# Shaping a minibinder for a bacterial flavin reductase

The target is a bacterial flavin reductase, an enzyme that reduces flavin cofactors.

Target sequence: MGRFATGVTVVTSRHRGHDVALTVASMTSVSLDPLLLMVSLHDEARVLEGIEAGEPWGVSVLPASHRGLATWLGEPGRPLHNQLARVSHRRGEVVDVALIDDALAAFECRTFAVHPGGDHAVVLGEVVAVHASPTDAPALVHYRGALGELR

The starting binder, 72 residues long, faces it with two helices: SRRLEQALRQIERLIETVIRRVRKRIERIRRGLERGDEEGEEDAASLTDFIGILLKRLVEHVAPTLAALAAA

Backbone model:
Amino acid sequence: MGRFATGVTVVTSRHRGHDVALTVASMTSVSLDPLLLMVSLHDEARVLEGIEAGEPWGVSVLPASHRGLATWLGEPGRPLHNQLARVSHRRGEVVDVALIDDALAAFECRTFAVHPGGDHAVVLGEVVAVHASPTDAPALVHYRGALGELR
Amino acid sequence: SRRLEQALRQIERLIETVIRRVRKRIERIRRGLERGDEEGEEDAASLTDFIGILLKRLVEHVAPTLAALAAA
């Protein structure tokens, strides 16, 4: 799968009253009516735990300038608390989730369905708000296990 | 019948997923408690809630499948 280049996102949710976040390269569009996207999350992800408990969630599409936070929010073993303490973010307009500042686009989601996928879960989200940036900043790209950019 | 066998296999796979996730969570708790970290204690305190969520989702997945078979 490393030869399949993808954009890079941060998925955010709430877990036990805390903001939790995870770098995810599995986001894709699913439907225009209803407006759906999906992400694939490993089954021990804290964001998945919030989603399964009924919490709303957010998806922030990252520009290349966010390589550092993408790397950190993708590391295993991160503390449960204060995951976004050093990450510039704002709250969603419709649901109370973090959206990463300066993202190329952001989506606020409620869960439409969750399906098991081996050691992952396939999460379909109903998009309840869309935020698109007018910036021409280069996109962050994941390819062959490395982070790069696309103009 | 074939439809019933497929439904039973789906149920078995869902049960296996729940068991695997609970085992992984217990292993993570053990490691955290051995290291004395706060996360391990919090996960241990919430283990029942975690299992409850997984069981609720199992029932939600299974119920429509069995209802569809009963209607057929």

The target's site combines charged loop residues (Arg16, Asp43, Glu44) with a helix bearing Arg46, Glu49, Glu52 and Ala53. It also takes in a loop at Leu80 and His81, and a strand from Val114 to Pro116.

Every structure and every effect on binding described here is computed rather than measured. Each step makes replacements in the template, the best design so far.

## Step 1: Positions 21 and 39

In the variant taking arginine 21 to aspartate and glutamate 39 to tryptophan, the binder's predicted hold on the target is far weaker. In the template, Arg21 forms a salt bridge with target Glu52, and Glu39 with target Arg46. Both charge pairings are removed, and the variant finds no reliable placement.

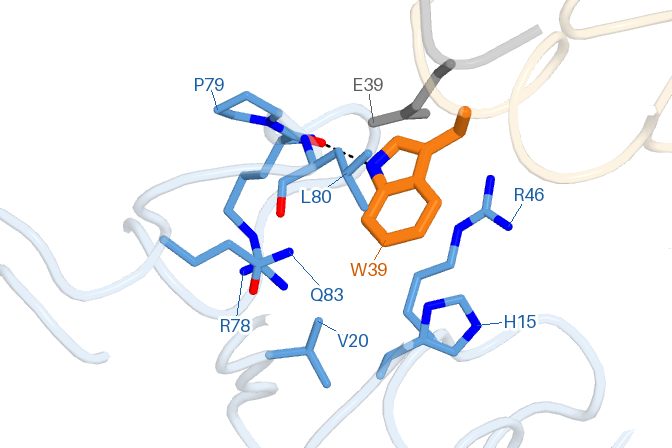
Glutamate 39 to tryptophan near target Arg46 and Leu80, with the old side chain gray, the new one orange and target residues blue. These views use one predicted model apiece and draw its polar contacts as dashes; the text follows the consensus of the predictions, so the two can differ.

## Step 2: Position 43

With aspartate 43 changed to glycine, affinity is expected to decrease. The binder's Asp43 pairs with target Arg16 and Arg46. Glycine offers this positive patch no side chain, which may be why the binder's position becomes uncertain.

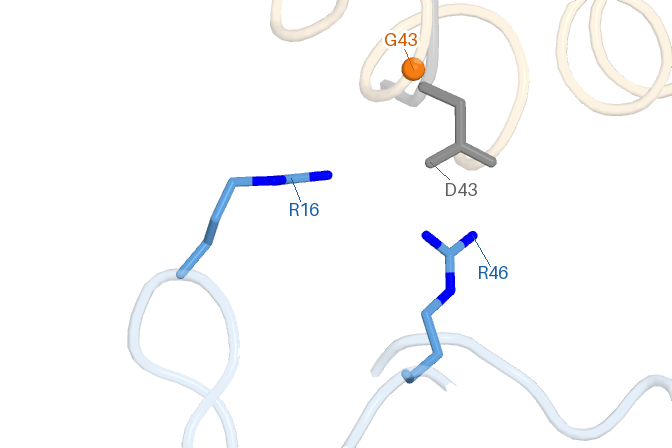
Aspartate 43 to glycine, with target Arg16 and Arg46.

## Step 3: Positions 24 and 48

Binding is modelled for lysine 24 to asparagine with threonine 48 to proline, which neither helps nor hurts appreciably. Binder position 24 gives up a salt bridge to target Asp43 and gains a hydrogen bond to target Glu44, perhaps a fair exchange. Position 48 has no lasting target contact either way. The template stays as it is.

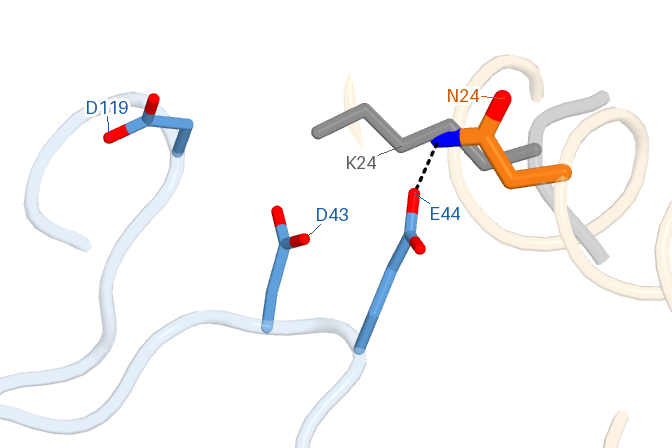
Lysine 24 to asparagine, with target Asp43 and Glu44.

## Step 4: Position 50

In the phenylalanine 50 to leucine variant, the computed hold is weaker. The binder's Phe50 rests against target Glu49, while the leucine version has no dependable docking geometry. The broad ring may fill this space better than a smaller, branched side chain.

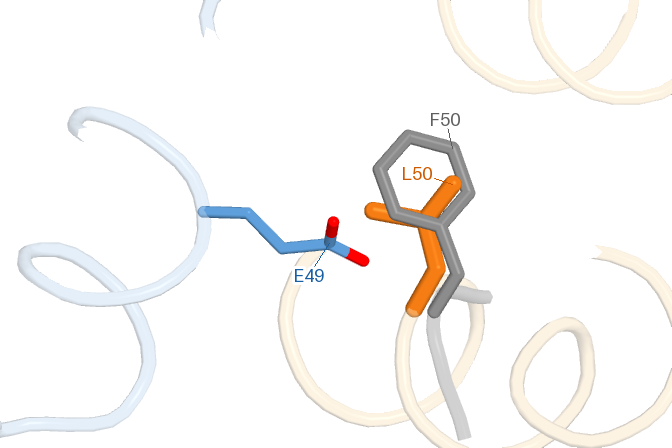
Phenylalanine 50 to leucine, with target Glu49.

## Step 5: Positions 28 and 57

If arginine 28 goes to aspartate and arginine 57 to phenylalanine, predicted affinity falls sharply. Binder Arg28 hydrogen-bonds to the backbone of target Glu44, and Arg57 lies against target Glu52 and Val114. The variant cannot be placed with confidence. Losing positive charge beside acidic residues is a plausible cause, though the two effects cannot be separated.

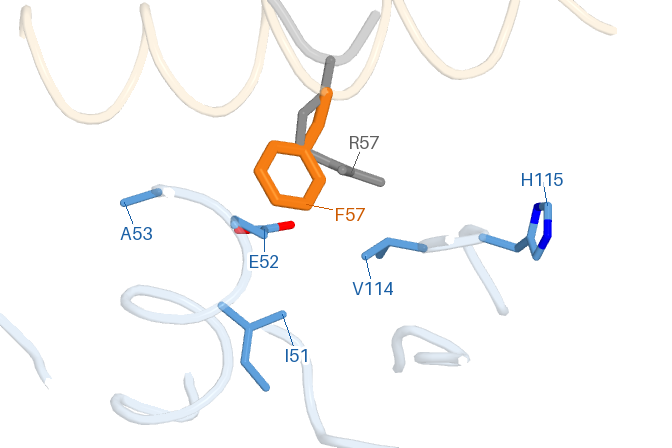
Arginine 57 to phenylalanine, overlaid on the template's pose, with target Glu52 and Val114.

## Step 6: Position 24

Binding is computed for lysine 24 to glutamate, and the replacement hurts. An acid succeeds the lysine that paired with target Asp43, and no clear pose emerges. Since asparagine is tolerated in step 3, repulsion from target Asp43 and Glu44 seems a likelier explanation than the missing salt bridge.

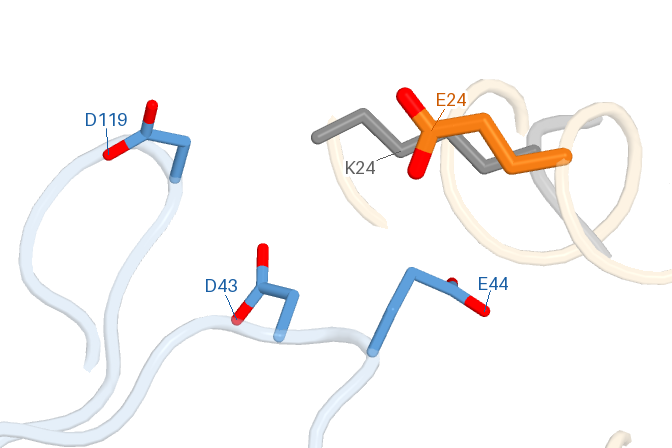
Lysine 24 to glutamate, with target Asp43, Glu44 and Asp119.

## Step 7: Positions 25 and 53

In the variant taking arginine 25 to histidine and isoleucine 53 to tryptophan, the modelled hold is much weaker. Binder Arg25 pairs with target Glu49, and Ile53 sits against target Glu52 and Ala53. Mostly neutral histidine may forfeit the pairing, and tryptophan may crowd the target helix, but the new arrangement is too uncertain to tell.

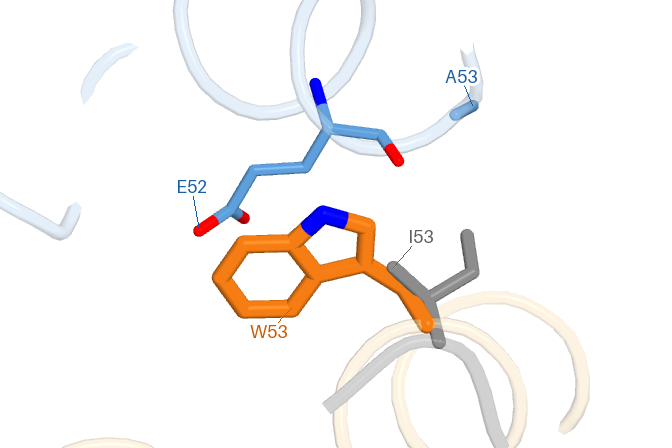
Isoleucine 53 to tryptophan, overlaid on the template's pose, with target Glu52 and Ala53.

## Step 8: Positions 16 and 17

On changing glutamate 16 to arginine and threonine 17 to asparagine, affinity is expected to increase. Neither original residue keeps in contact with the target, and afterwards Asn17 only grazes target Pro116 and Gly118. The contacts do not explain the gain. Both replacements enter the template.

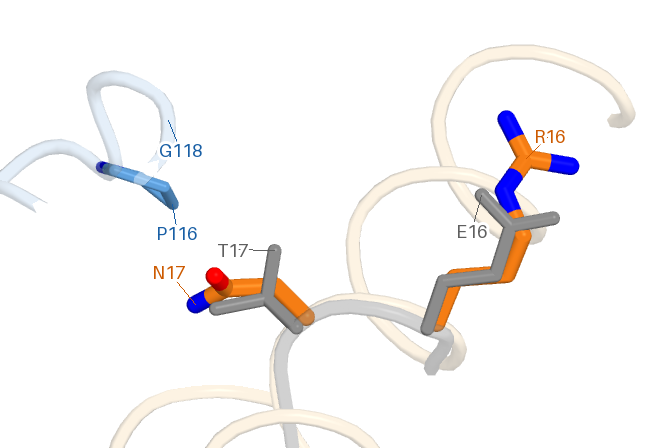
Threonine 17 to asparagine and glutamate 16 to arginine, with target Pro116 and Gly118.

## Step 9: Positions 17 and 43

Asparagine 17 to arginine is evaluated with aspartate 43 to phenylalanine, and the pair hurts predicted binding. Binder Arg17 gains a salt bridge to target Asp43 and reaches target Pro116 and the His120 backbone. Binder position 43, however, loses its bridges to target Arg16 and Arg46. In line with step 2, that loss probably outweighs the new contacts.

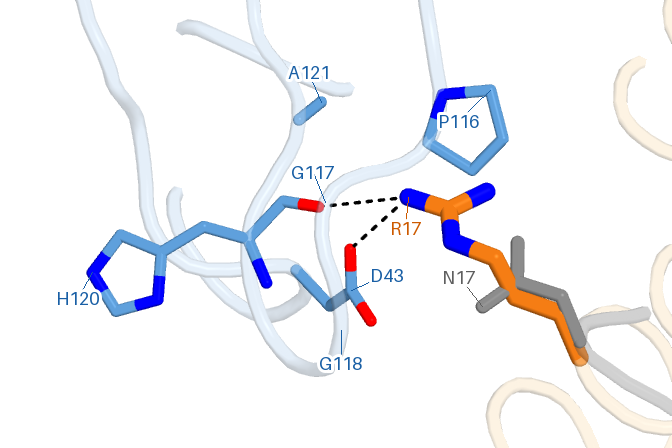
Asparagine 17 to arginine, with target Asp43, Pro116 and His120.

## Step 10: Positions 28 and 42

In the variant taking arginine 28 to glutamine and glutamate 42 to aspartate, the predicted grip is far weaker. In this template, Arg28 engages both the charge and the backbone of target Glu44, while Glu42 bonds to target Arg16 and His81. Their shorter successors merely brush target Arg46 and Arg16, respectively. Reduced reach or the lost positive charge could be responsible.

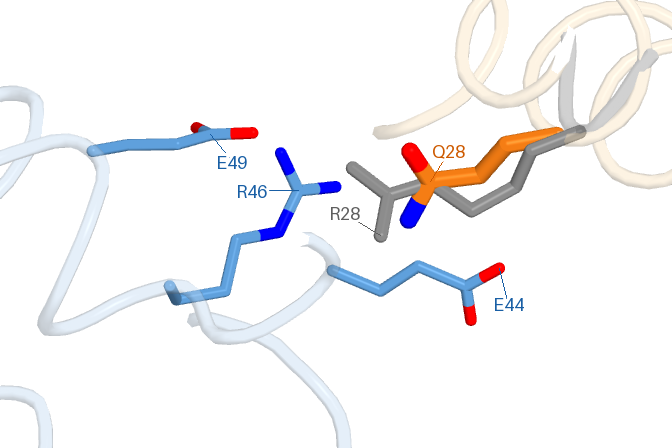
Arginine 28 to glutamine, with target Glu44 and Arg46.

## Step 11: Positions 20 and 21

With arginine 20 changed to lysine and arginine 21 to glutamine, computed affinity drops steeply. Binder Arg20 links target Asp43 to the Gly118 backbone, and Arg21 links target Glu52 to the Asp43 backbone. The variant has no convincing pose. Arginine's forked tip can bond in several directions, which these substitutes may be unable to match.

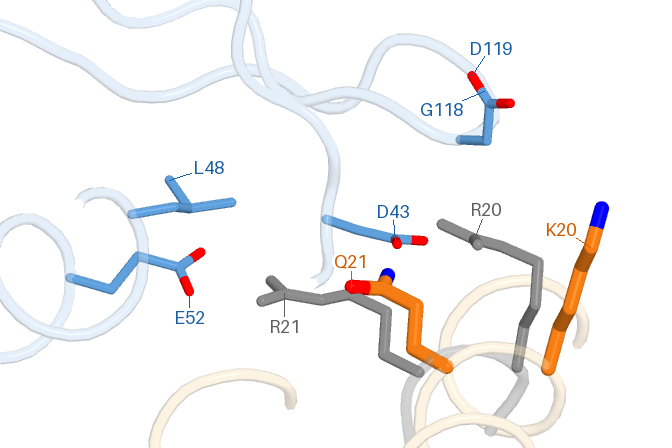
Arginine 20 to lysine and arginine 21 to glutamine, with target Asp43, Glu52 and Gly118.

## Step 12: Positions 21 and 25

Binding is modelled for arginine 21 to methionine with arginine 25 to tryptophan, and it suffers greatly. Between them, these binder arginines pair with target Glu44, Glu49 and Glu52. Hydrophobic side chains cannot balance those acids, a likely reason the complex becomes poorly defined.

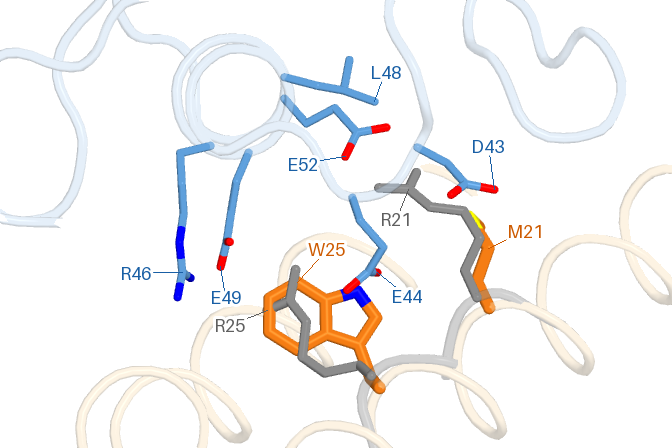
Arginine 21 to methionine and arginine 25 to tryptophan, overlaid on the template's pose, with target Glu44, Glu49 and Glu52.

## Step 13: Positions 21 and 53

In the variant taking arginine 21 to leucine and isoleucine 53 to valine, the computed hold is much weaker. Leucine cannot reproduce arginine's bonds to target Asp43 and Glu52, whereas valine only trims a carbon beside target Glu52 and Ala53. The first change looks more disruptive, though there is no trustworthy pose to confirm it.

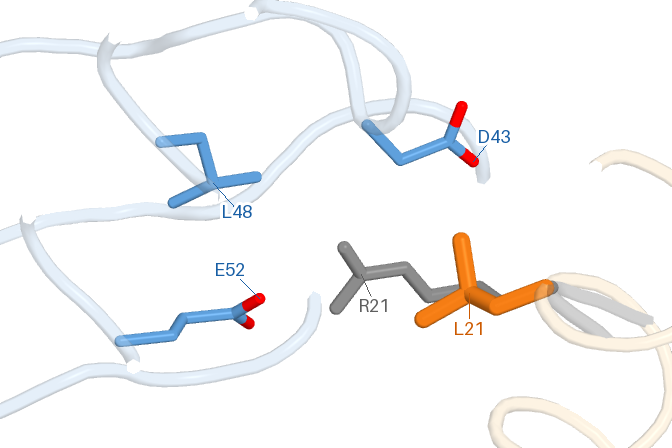
Arginine 21 to leucine, overlaid on the template's pose, with target Asp43, Leu48 and Glu52.

## Step 14: Positions 50 and 61

If phenylalanine 50 goes to methionine and histidine 61 to phenylalanine, affinity is predicted to decrease. The binder loses its ring against target Glu49 and its hydrogen bond to the backbone of target Val114, and neither newcomer makes a lasting contact. Step 4 suggests that losing Phe50 contributes.

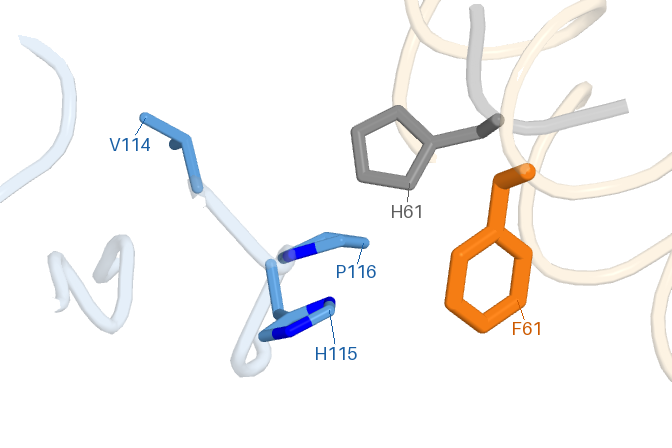
Histidine 61 to phenylalanine, with target Val114, His115 and Pro116.

## Step 15: Positions 42 and 53

Glutamate 42 to serine is evaluated with isoleucine 53 to valine, leaving predicted binding about the same. Binder Val53 still nestles against target Glu52 and Ala53. Ser42 gives up the bonds to target Arg16 and His81 and just skims Leu80. This tolerance points toward binder Arg28 and Arg21 as the costly losses in steps 10 and 13. The template is unchanged.

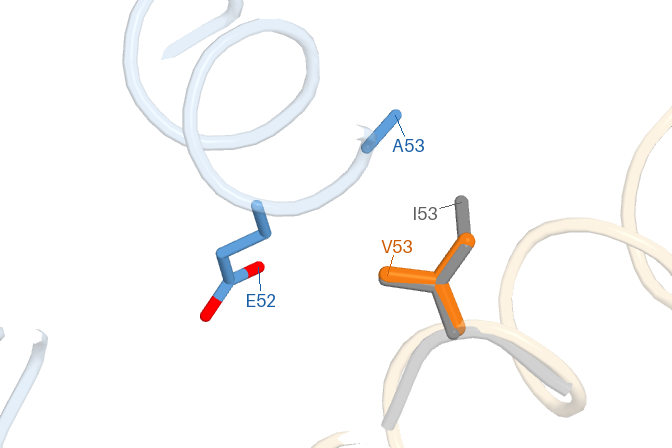
Isoleucine 53 to valine, with target Glu52 and Ala53.

## Step 16: Positions 21 and 25

In the variant taking arginine 21 to asparagine and arginine 25 to asparagine, the modelled grip is far weaker. Target Glu44, Glu49 and Glu52 again lose these partners, and the binder's placement is unresolved. Polar side chains fare as poorly as the hydrophobic ones of step 12, suggesting a need for positive charge and reach.

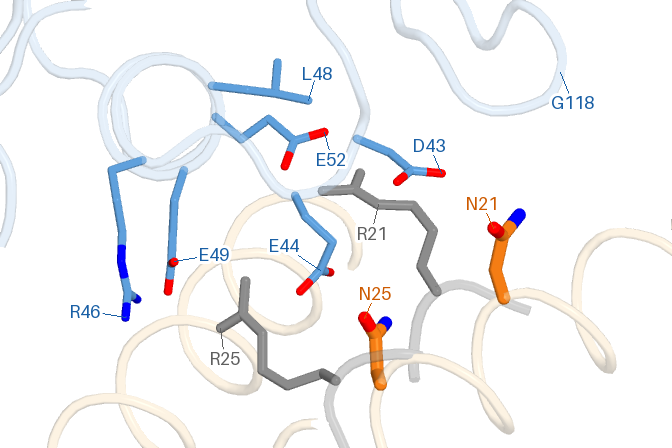
Arginines 21 and 25 to asparagine, overlaid on the template's pose, with target Glu44, Glu49 and Glu52.

## Step 17: Position 46

With serine 46 changed to tyrosine, affinity is expected to rise. The binder's serine hydrogen-bonds to target Arg16, while tyrosine lies against that residue, and binder Glu42 now also meets target Leu80. An aromatic face suits arginine's flat, charged tip, which may explain the gain. Tyr46 joins the template.

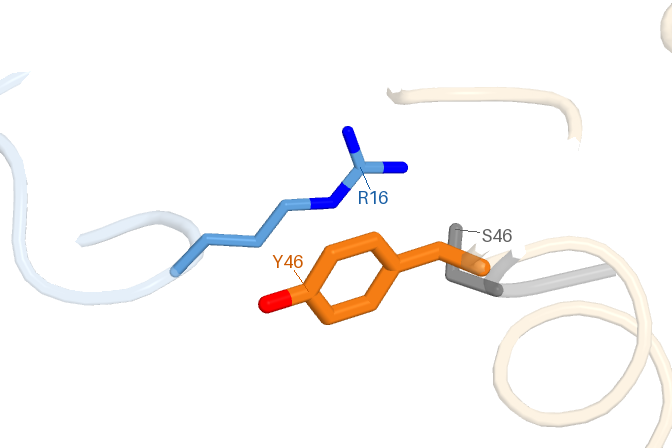
Serine 46 to tyrosine, with target Arg16.

## Step 18: Positions 32 and 67

Binding is computed for glycine 32 to alanine with alanine 67 to arginine, and the pair helps. Neither position steadily touches the target, and binder His61 even loses its hydrogen bond to target Val114, so the contacts offer no explanation. Alanine may stabilize the first helix, but its effect is not isolated. Both replacements are carried forward.

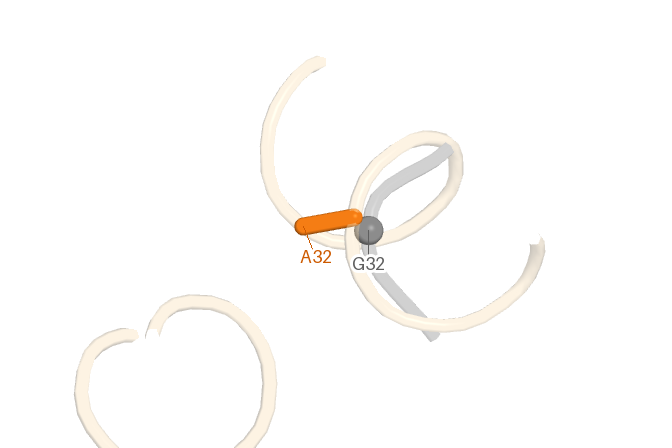
Glycine 32 to alanine, with no target residue near enough to draw.

## Step 19: Position 46

In the tyrosine 46 to tryptophan variant, the predicted hold is weaker. Binder Trp46 spreads across target His15, Arg16, Glu49 and Ala53, hydrogen-bonding to His15 and Glu49. However, the binder shifts, and its Leu14 leaves target Pro116. The larger ring seems to gain local contacts at the expense of the overall fit, and tyrosine stays.

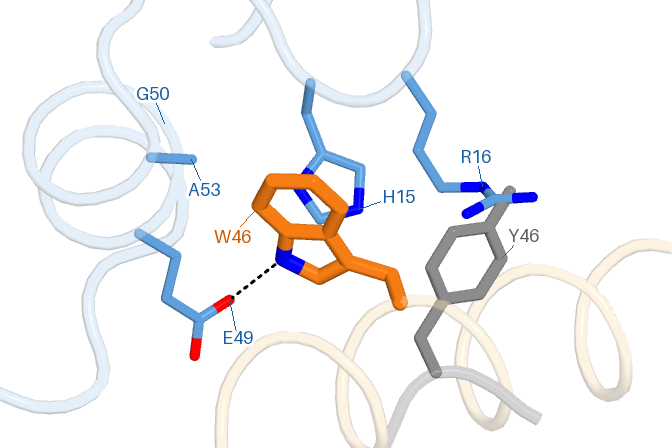
Tyrosine 46 to tryptophan, with target His15, Arg16, Glu49 and Ala53.

## What this target wants

The best design is the template from step 18, with a confidently modelled interface and far better predicted binding than the start. It carries the new residues Arg16, Asn17, Ala32, Tyr46 and Arg67.

Final sequence: SRRLEQALRQIERLIRNVIRRVRKRIERIRRALERGDEEGEEDAAYLTDFIGILLKRLVEHVAPTLRALAAA

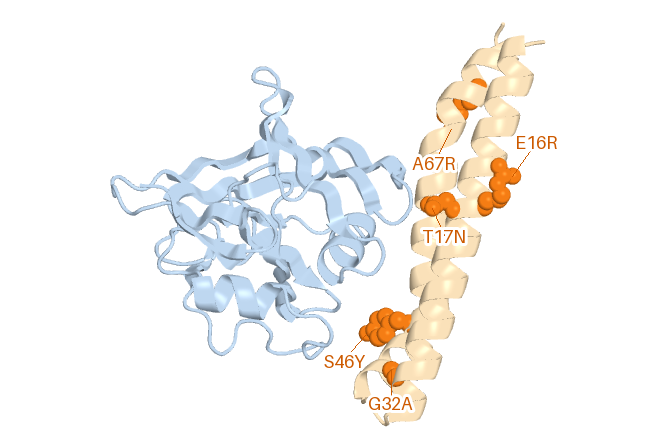
The final complex, with the target pale blue, the binder pale orange and side chains that differ from the start as orange spheres.

The predictions favor a binder that complements the site's charges. On the first helix, that means arginines at 20, 21, 25 and 28, facing target Asp43, Glu44, Glu49 and Glu52. The case is strongest for Arg21, although each of these arginines is only replaced alongside another residue. On the second helix, the predictions favor Asp43 against target Arg16 and Arg46, probably supported by binder Glu39.

Around those charges, fit appears to matter. The favored binder residues are Tyr46 against target Arg16, Phe50 against target Glu49, and isoleucine or valine at 53 against the target helix. Binder Leu14 and Arg57 cover the target strand. Asparagine at 24 and serine at 42 seem tolerable, and positions with little or no target contact can still bring predicted gains.

The predictions argue against putting acids opposite the target's acidic patch, stripping out the interface arginines or the binder's Asp43, and shrinking Phe50. They also discourage tryptophan at 46, where extra contacts come with a shifted binder and a weaker modelled hold.